Researcher: What is the target, and where does the antibody sit on it?

Modeller: It is a bacterial Gcp-like domain-containing protein, possibly just one domain of it. The site spans lysine-rich strands and the loops beside them.

Researcher: The target sequence is MKKEKITLQLKDNKKVIGSSLWNDENNLSEKLLPEIDKLIRKNKINKENIKLTVKTDIPAGYTTTRIAKSVANAWNYANK

The starting antibody Fv is VH: QVQLKESGPGLVAPSQSLSITCTVSGFSLTDYSVNWIRQPPGKGLEWLGMISAGGYPGYNSALKSRLSITKDNSKSQVFLKMNSLQTDDTARYYCARRVLSEPPIDGFDYWGQGTLVTVSA VL: DIQMTQTTSSLSASLGDRVTISCRASHDIDDDLNWYQQKPDGTLKLLIYYTDNLQSGVPSRFSGSGSGTDYSLTISNLEQEDVATYFCQQYEDYPYTFGGGTKLEIK

Computed backbone of the complex, before any changes:
Amino acid sequence: MKKEKITLQLKDNKKVIGSSLWNDENNLSEKLLPEIDKLIRKNKINKENIKLTVKTDIPAGYTTTRIAKSVANAWNYANK
Amino acid sequence: QVQLKESGPGLVAPSQSLSITCTVSGFSLTDYSVNWIRQPPGKGLEWLGMISAGGYPGYNSALKSRLSITKDNSKSQVFLKMNSLQTDDTARYYCARRVLSEPPIDGFDYWGQGTLVTVSA
Amino acid sequence: DIQMTQTTSSLSASLGDRVTISCRASHDIDDDLNWYQQKPDGTLKLLIYYTDNLQSGVPSRFSGSGSGTDYSLTISNLEQEDVATYFCQQYEDYPYTFGGGTKLEIK
């Protein structure tokens, strides 16, 4: 079983104000958007400089890493 | 007690291949990635690549064509292979564990002592 | 690649001094910056992660600061055991890159 980690970090002016971590078990499509939504609901309170970042120990160039980072980038663009 | 230890050939001739073994204890290779870093004498540190907990390798693009990183989880060993050595590949080679956790720590929290590899004709 | 620069390659100070080691990134690294200590025997340890968080077991006289492209490590009340080379490292993007190191000596 894969045990690579994916973490989401919600930042307010570069301070991490919330995070979420799970193991990638071929479940990115099931986990990514719900975990983003959960993180935003819990921590976002009308802040203008909120940024979502993704860290993972899945190497660059793998589809999971590309998708996770692309979704976070799209979210940040839409919410600036 | 987390430990990593590198074992390598010491002296290698140019154009030959380097093989280094990192033996770990106190943690499972199925839970953490292991990273390779080198340091030429009197110089700074260069990240070479890694192997993930699931066995996926990642490489510094500058060196990718010459590198292979593999592991054996049951032996707690990570293997670095580098082809086509030149004298400027002389360095101390380290393996290090990467922690990625919640609360969000991300860094090389444990390092081996390093093994010196000299590439000399 | 993100280049990391430590313009001061060596530093000499007295016991009890406060020293500051600078690190600059070629691109904004969003506080994804670690500091490592390399002792004279070559052994490395993580001192500070994410700009200003002390790793477990690191004395509180070590501190980190910075943002964007400019970061620093401060050692207060310098002790003999602090003789080492200090490296900054970014983990914002692959490949991970290190500063050139700042060697600290006690005079």
């Amino acid at each position: 079983m894969k045990k690579e980690k994916i973490t989401l970090q919600l930042k307010d002016n570069k301070k991490v104000i919330g995070s979420s971590l799970w193991n990638d078990e071929n479940n990115l499509s099931e986990k990514l958007l719900p975990e983003i939504d959960k993180l935003i609901r819990k921590n976002k309170i009308n802040k203008e400089n909120i940024k979502l970042t993704v860290k993972t120990d899945i190497p660059a160039g793998y589809t999971t890493t590309r998708i996770a980072k692309s979704v976070a980038n799209a979210w940040n663009y839409a919410n600036k | 007690q987390v430990q990593l230890k590198e074992s390598g050939p010491g002296l290698v001739a140019p154009s030959q291949s380097l093989s280094i073994t990192c033996t770990v204890s106190g943690f499972s290779l199925t839970d953490y990635s292991v990273n390779w870093i080198r340091q030429p004498p009197g110089k700074g540190l260069e990240w070479l690549g890694m192997i993930s907990a699931g066995g996926y390798p990642g490489y510094n693009s500058a060196l990718k064509s010459r590198l292979s990183i593999t592991k054996d989880n049951s032996k707690s060993q990570v293997f670095l292979k580098m082809n086509s050595l030149q004298t400027d590949d002389t360095a101390r080679y380290y393996c290090a564990r990467r922690v990625l956790s919640e609360p969000p720590i991300d860094g090389f929290d444990y390092w081996g002592q390093g093994t010196l590899v000299t590439v000399s004709a | 690649d993100i280049q990391m620069t430590q313009t001061t390659s060596s530093l000499s100070a007295s016991l009890g001094d406060r020293v500051t080691i600078s690190c600059r990134a070629s691109h904004d690294i969003d506080d994804d910056l670690n500091w490592y200590q390399q002792k004279p025997d070559g052994t490395l340890k993580l001192l500070i992660y994410y700009t200003d968080n002390l790793q477990s077991g690191v004395p509180s006289r070590f501190s980190g600061s910075g943002s964007g492209t400019d970061y620093s490590l401060t050692i207060s009340n310098l002790e003999q055991e602090d003789v080492a080379t200090y490296f900054c490292q970014q983990y914002e993007d692959y490949p991970y890159t290190f500063g050139g190191g700042t060697k600290l000596e006690i005079k």

Modeller: Numbering is sequential along each chain. H: and L: mark heavy and light chain residues, and target residues have no prefix. None of these antibodies has been made or assayed; structures and binding effects are all predictions. Each variant is built on, and compared with, the working design, the best so far.

Researcher: What does H:A53S + H:P57T do?

Modeller: The pair is predicted to stabilize the complex and enters the working design. In CDR-H2, alanine 53 only rests against K3, whereas serine adds hydrogen bonds to the backbone of K3 and E4. Proline 57 grazes P59 and Y62, while threonine hydrogen-bonds to Y62 through its backbone. Satisfying polar groups on these target loops probably helps, though neither edit is isolated.

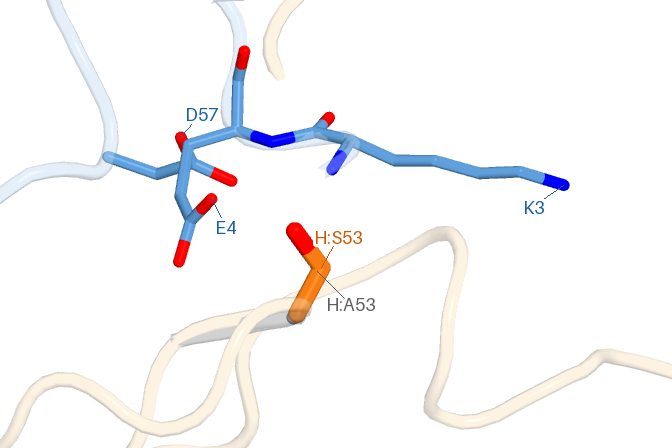
H:A53S near target K3, E4 and D57, with the old side chain gray, the new one orange and target residues blue. Each close-up shows one of several predicted models, with close polar atoms joined by dashes; the discussion ignores those that don't recur across predictions.

Researcher: And H:S33I + H:Y56K?

Modeller: The modelled interaction gets much weaker, so both are dropped. Isoleucine in CDR-H1 presses against D57, which serine hardly reaches, perhaps crowding a charged group with hydrocarbon. Lysine 56 forms a salt bridge with E4 but gives up tyrosine's hydrogen bond to K2 and its contact with I58. H:E102 also loses S19. Either edit could be responsible.

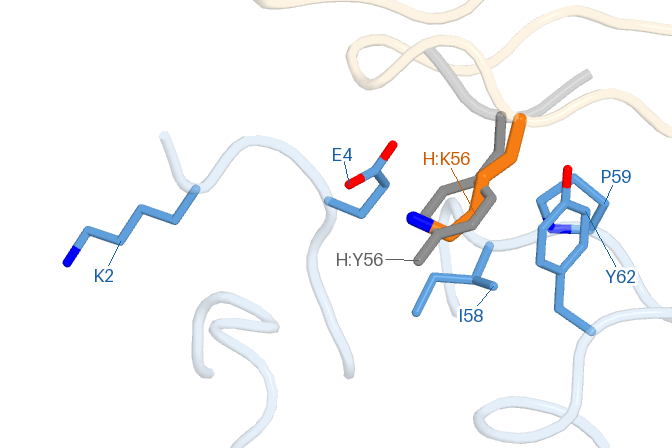
H:Y56K with target K2, E4, I58, P59 and Y62.

Researcher: What about L:D32Y, in CDR-L1?

Modeller: Predicted stability is essentially unchanged, and aspartate stays. Tyrosine hydrogen-bonds to Q9 and T53 and lies against T53 and K55, but the salt bridges to K55 from both L:D32 and L:E92 disappear. Gains and losses seem to cancel.

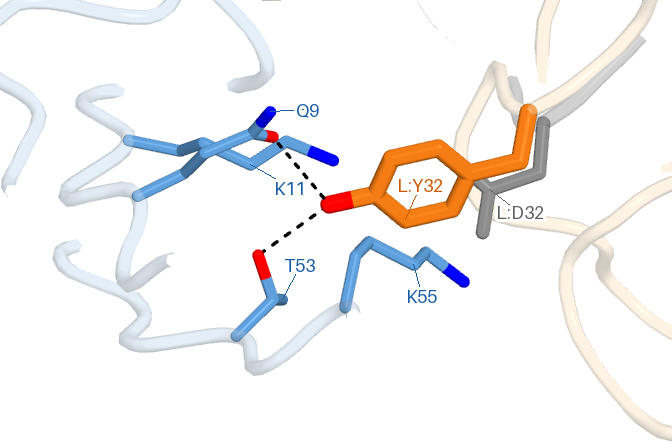
L:D32Y with target Q9, K11, T53 and K55.

Researcher: How does H:Y56R fare?

Modeller: It strengthens the modelled interaction and is carried forward. Arginine keeps tyrosine's contacts with I58, P59 and Y62, and exchanges the K2 hydrogen bond for salt bridges to E4 and D24. Its long chain and broad guanidinium group apparently suit this mix of acidic and nonpolar surface; the earlier lysine reaches neither D24 nor I58. The gain comes despite losing the hydrogen bonds from H:S53 to K3 and H:T57 to Y62.

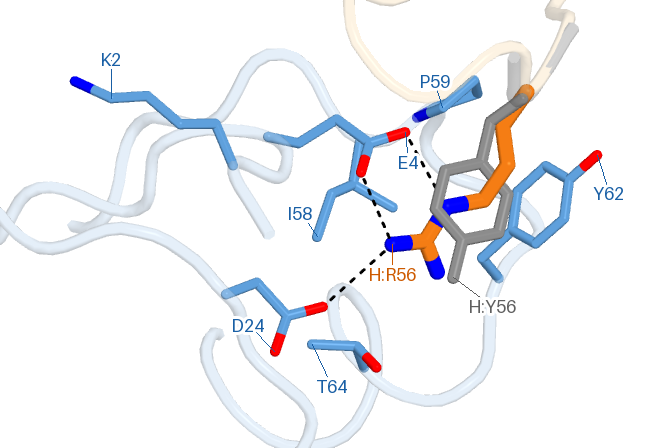
H:Y56R with target K2, E4, D24, I58, P59 and Y62.

Researcher: What happens with H:G58R, also in CDR-H2?

Modeller: That edit is predicted to destabilize the complex, so glycine remains. Glycine only brushes P59, while arginine lies across P59 and A60 and hydrogen-bonds to the A60 backbone. H:S53 regains hydrogen bonds too, although H:P104 loses touch with Q9. These contacts do not readily explain the decline.

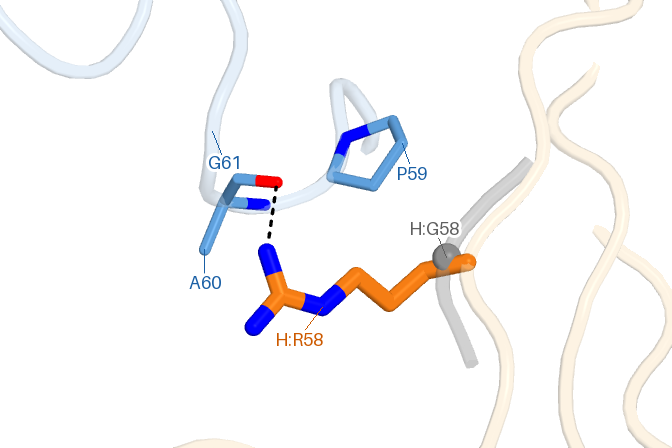
H:G58R with target P59, A60 and G61.

Researcher: And H:R56Y + H:L100Y?

Modeller: A large destabilization is predicted, and neither is kept. In CDR-H3, leucine 100 touches T7, K55 and T56. Tyrosine leaves T7 but adds hydrogen bonds to the backbone of K5 and D57. Meanwhile, reverting position 56 removes the salt bridges to E4 and D24. That reversal plausibly contributes, given the earlier result for arginine, but the share of H:L100Y is unclear.

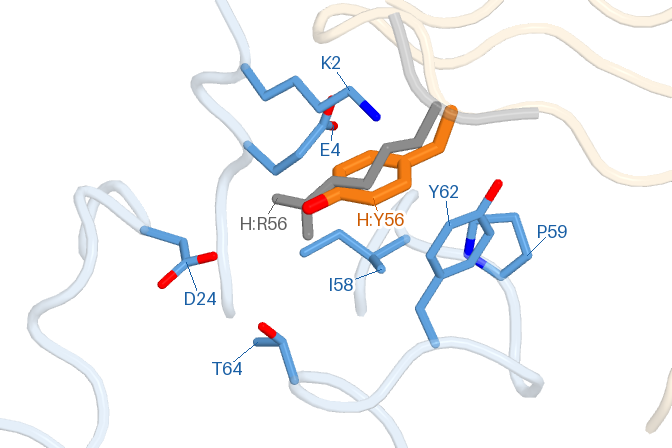
H:R56Y with target K2, E4, D24, I58, P59 and Y62.

Researcher: What comes of H:S33K + H:Y50W's light-chain position, that is, H:S33K + L:Y50W?

Modeller: The modelled interaction weakens sharply, leaving the working design as it is. The antibody cannot be placed reliably, so the new contacts are unknown. Before the edits, H:S33 sits at the edge of D57, and L:Y50 in CDR-L2 hydrogen-bonds to K11 and the K14 backbone while touching V16. Tryptophan lacks that hydroxyl and lysine needs more room than serine, but these are only possible causes.

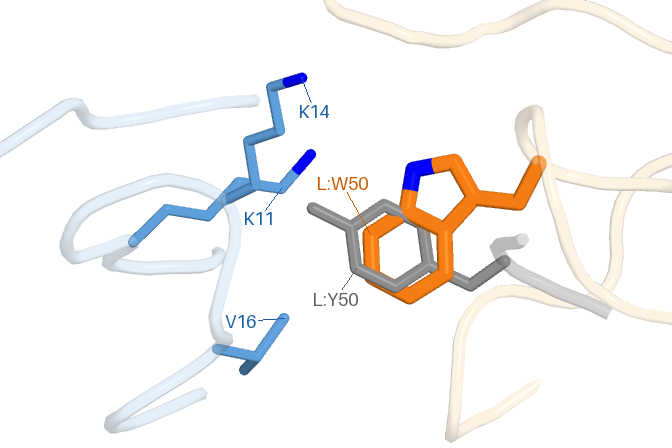
L:Y50W with target K11, K14 and V16.

Researcher: How about L:D30Y + L:Y94R?

Modeller: Together they are predicted to destabilize the complex greatly and are set aside. Aspartate 30 forms salt bridges with K11 and K51, whereas tyrosine merely leans on K51. In CDR-L3, arginine 94 hydrogen-bonds to the backbone of T56 and I58 but loses tyrosine's contact with A60. Removing an acid and adding a base probably suits this lysine-rich surface poorly.

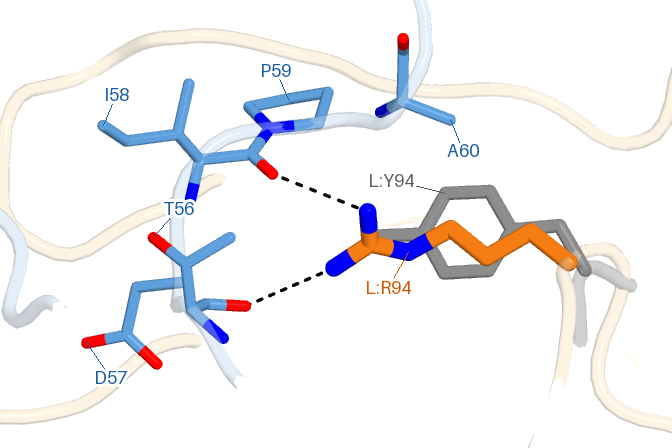
L:Y94R with target T56, D57, I58, P59 and A60.

Researcher: What does H:L100Y + H:D106W give?

Modeller: A weaker modelled interaction, so neither edit is adopted. Tryptophan settles against K55, which aspartate scarcely meets. Yet tyrosine 100 now only skims T56, giving up leucine's hold on T7 and K55, and contacts with S20 and Q9 vanish elsewhere in the loop. Two large rings may be hard for CDR-H3 to seat together.

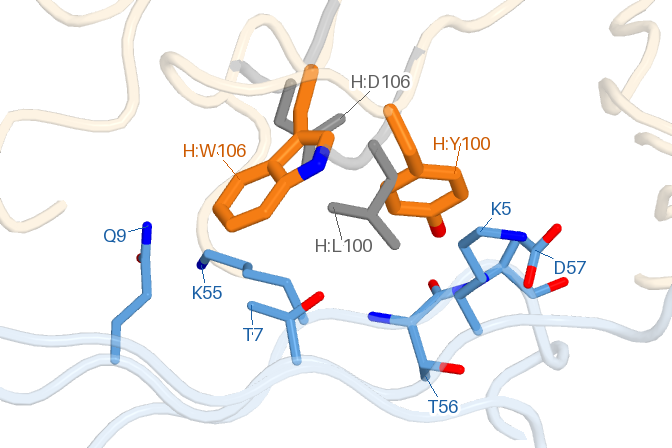
H:L100Y + H:D106W with target K5, T7, Q9, K55, T56 and D57.

Researcher: And H:L100Y + H:P103T?

Modeller: This combination is predicted to stabilize the complex, and both edits join the working design. Tyrosine retains leucine's contacts with T7, K55 and T56, and adds hydrogen bonds to K5 and D57. Proline 103 has no lasting contact, whereas threonine hydrogen-bonds through its backbone to Q9 and K55. H:E102 loses hydrogen bonds to S19 and S20. Replacing proline frees a backbone NH and may let the loop seat the tyrosine, though neither edit appears alone.

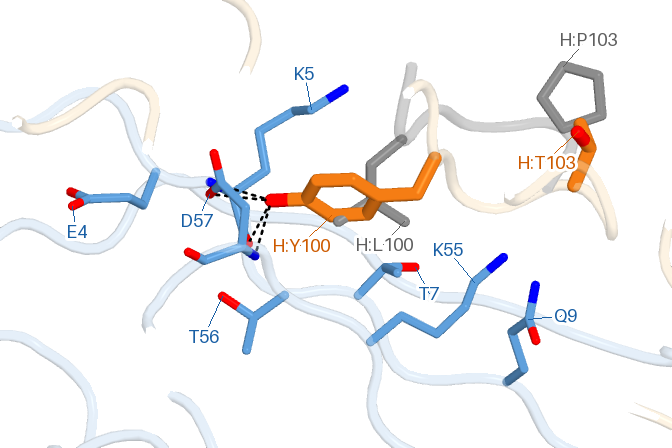
H:L100Y + H:P103T with target K5, T7, Q9, K55, T56 and D57.

Researcher: What is the effect of H:R98Y?

Modeller: The modelled interaction becomes far weaker, and arginine is retained. In CDR-H3 it hydrogen-bonds to the T56 backbone, while tyrosine finds no consistent partner. H:G54 also loses its bond to E4, and H:Y100 its backbone bond to K5 and its contact with T7. A new salt bridge between H:D106 and K55 does not compensate. Arginine therefore seems to help position the surrounding interface.

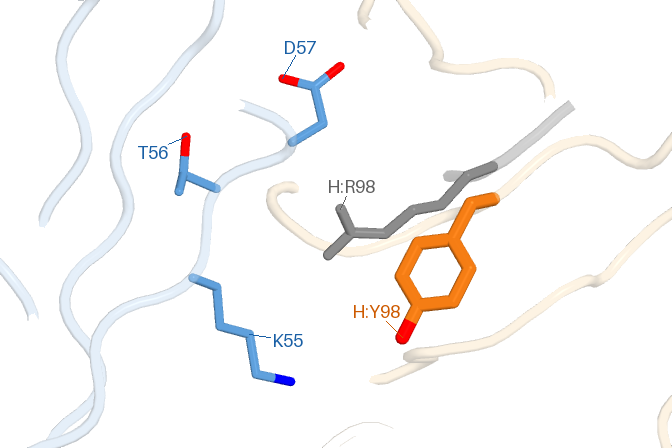
H:R98Y with target K55, T56 and D57.

Researcher: What about H:G58M + L:Y94Q?

Modeller: The modelled interaction holds about level, so the working design stands. Methionine makes fuller contact with P59 than glycine does. Glutamine gives up tyrosine's contact with P59 but stays against A60 and hydrogen-bonds to its backbone. This edge may tolerate neutral replacements, or the edits may offset each other.

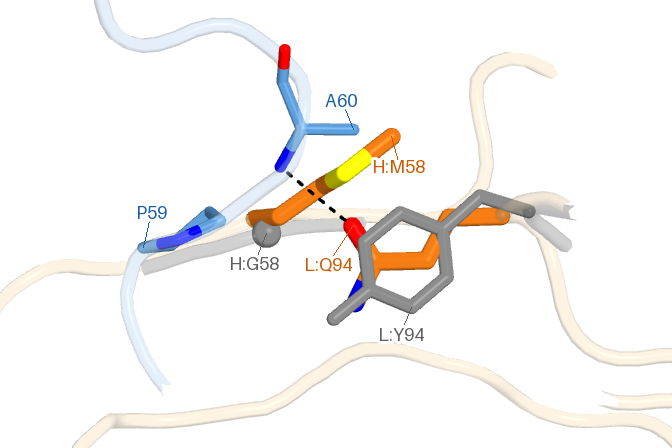
H:G58M + L:Y94Q with target P59 and A60.

Researcher: How does H:G54N turn out?

Modeller: It is predicted to destabilize the complex severely and is discarded. Glycine hydrogen-bonds to E4 through its backbone. Asparagine still bonds to E4, but that backbone link is gone, as are those from H:Y100 to K5 and H:S101 to K55. A side chain here may shift CDR-H2 enough to disturb how CDR-H3 sits.

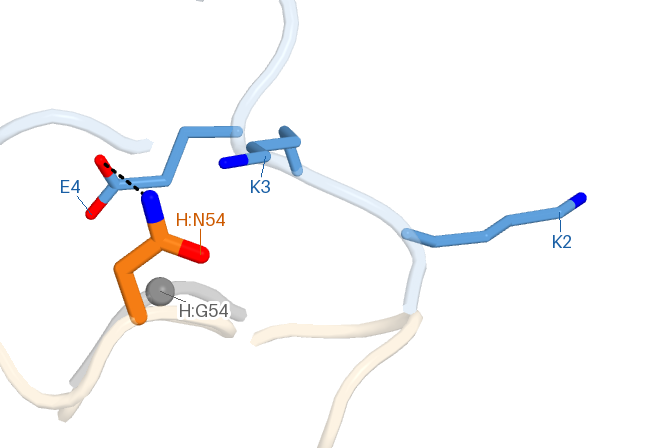
H:G54N with target K2, K3 and E4.

Researcher: And H:Y100V + H:T103K?

Modeller: With these, the modelled interaction gets weaker, so tyrosine and threonine stay. Valine touches only K55, losing tyrosine's broad contact and its hydrogen bonds to K5 and D57. Lysine barely reaches Q9 and lacks threonine's backbone bonds to Q9 and K55. Valine is probably too short, and lysine may be unwelcome near K55, but their effects cannot be separated.

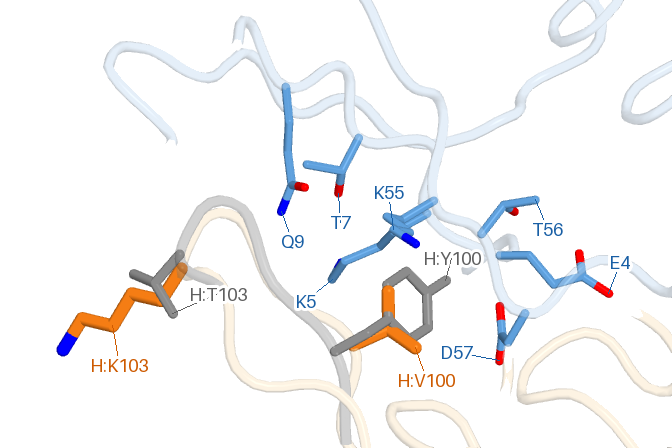
H:Y100V + H:T103K with target K5, T7, Q9, K55, T56 and D57.

Researcher: What does H:G55S + H:T103S do?

Modeller: Predicted stability hardly moves, and the pair is not taken up. Position 55 remains at the fringe of E4 with either residue. Serine 103 preserves threonine's backbone bonds to Q9 and K55, suggesting that the methyl group matters little.

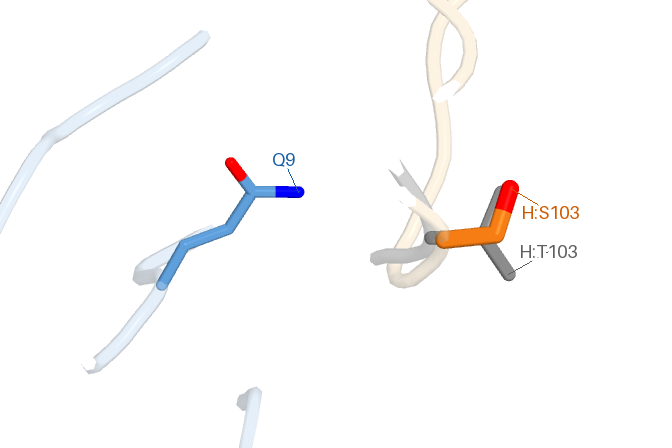
H:T103S with target Q9.

Researcher: Which design is best overall?

Modeller: The one carrying H:A53S + H:Y56R + H:P57T + H:L100Y + H:P103T. It has a confidently modelled interface and is predicted to form a much more stable complex than the starting antibody.

Its sequence is VH: QVQLKESGPGLVAPSQSLSITCTVSGFSLTDYSVNWIRQPPGKGLEWLGMISSGGRTGYNSALKSRLSITKDNSKSQVFLKMNSLQTDDTARYYCARRVYSETPIDGFDYWGQGTLVTVSA VL: DIQMTQTTSSLSASLGDRVTISCRASHDIDDDLNWYQQKPDGTLKLLIYYTDNLQSGVPSRFSGSGSGTDYSLTISNLEQEDVATYFCQQYEDYPYTFGGGTKLEIK

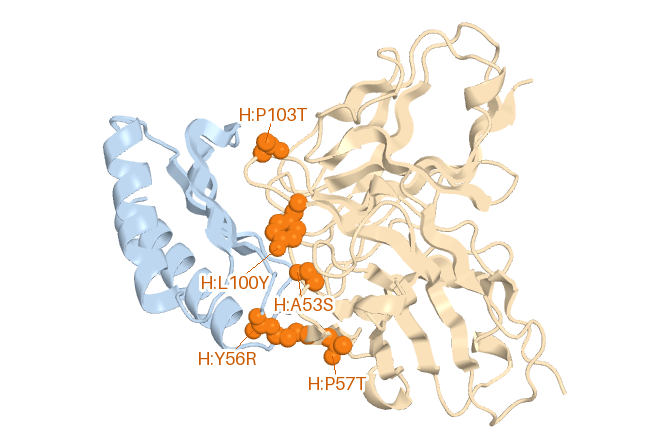
The whole final complex, with the target pale blue, the binder pale orange and side chains that differ from the start as orange spheres.

Researcher: So what does this target want from a binder?

Modeller: The predictions favor a CDR-H2 with arginine at H:56, bridging E4 and D24 while lying against I58, P59 and Y62, and glycine at H:54. Serine at H:53, introduced with threonine at H:57, ends up hydrogen-bonded to D57. In CDR-H3 they favor arginine at H:98 for the T56 backbone, and tyrosine at H:100 reaching K5 and D57, paired with a small polar residue at H:103 whose backbone meets Q9 and K55. The light chain complements the target's lysines, with L:D30 at K51, L:D31 at K14 and L:Y50 at K11.

They disfavor tyrosine at H:98, asparagine at H:54 and arginine at H:58. Enlarging H:33, L:50 or H:106, or removing the acid at L:30, also looks risky, though those edits appear only in pairs. Extra local contacts are not enough: several variants gain some while losing others across the interface, and are predicted to bind more weakly.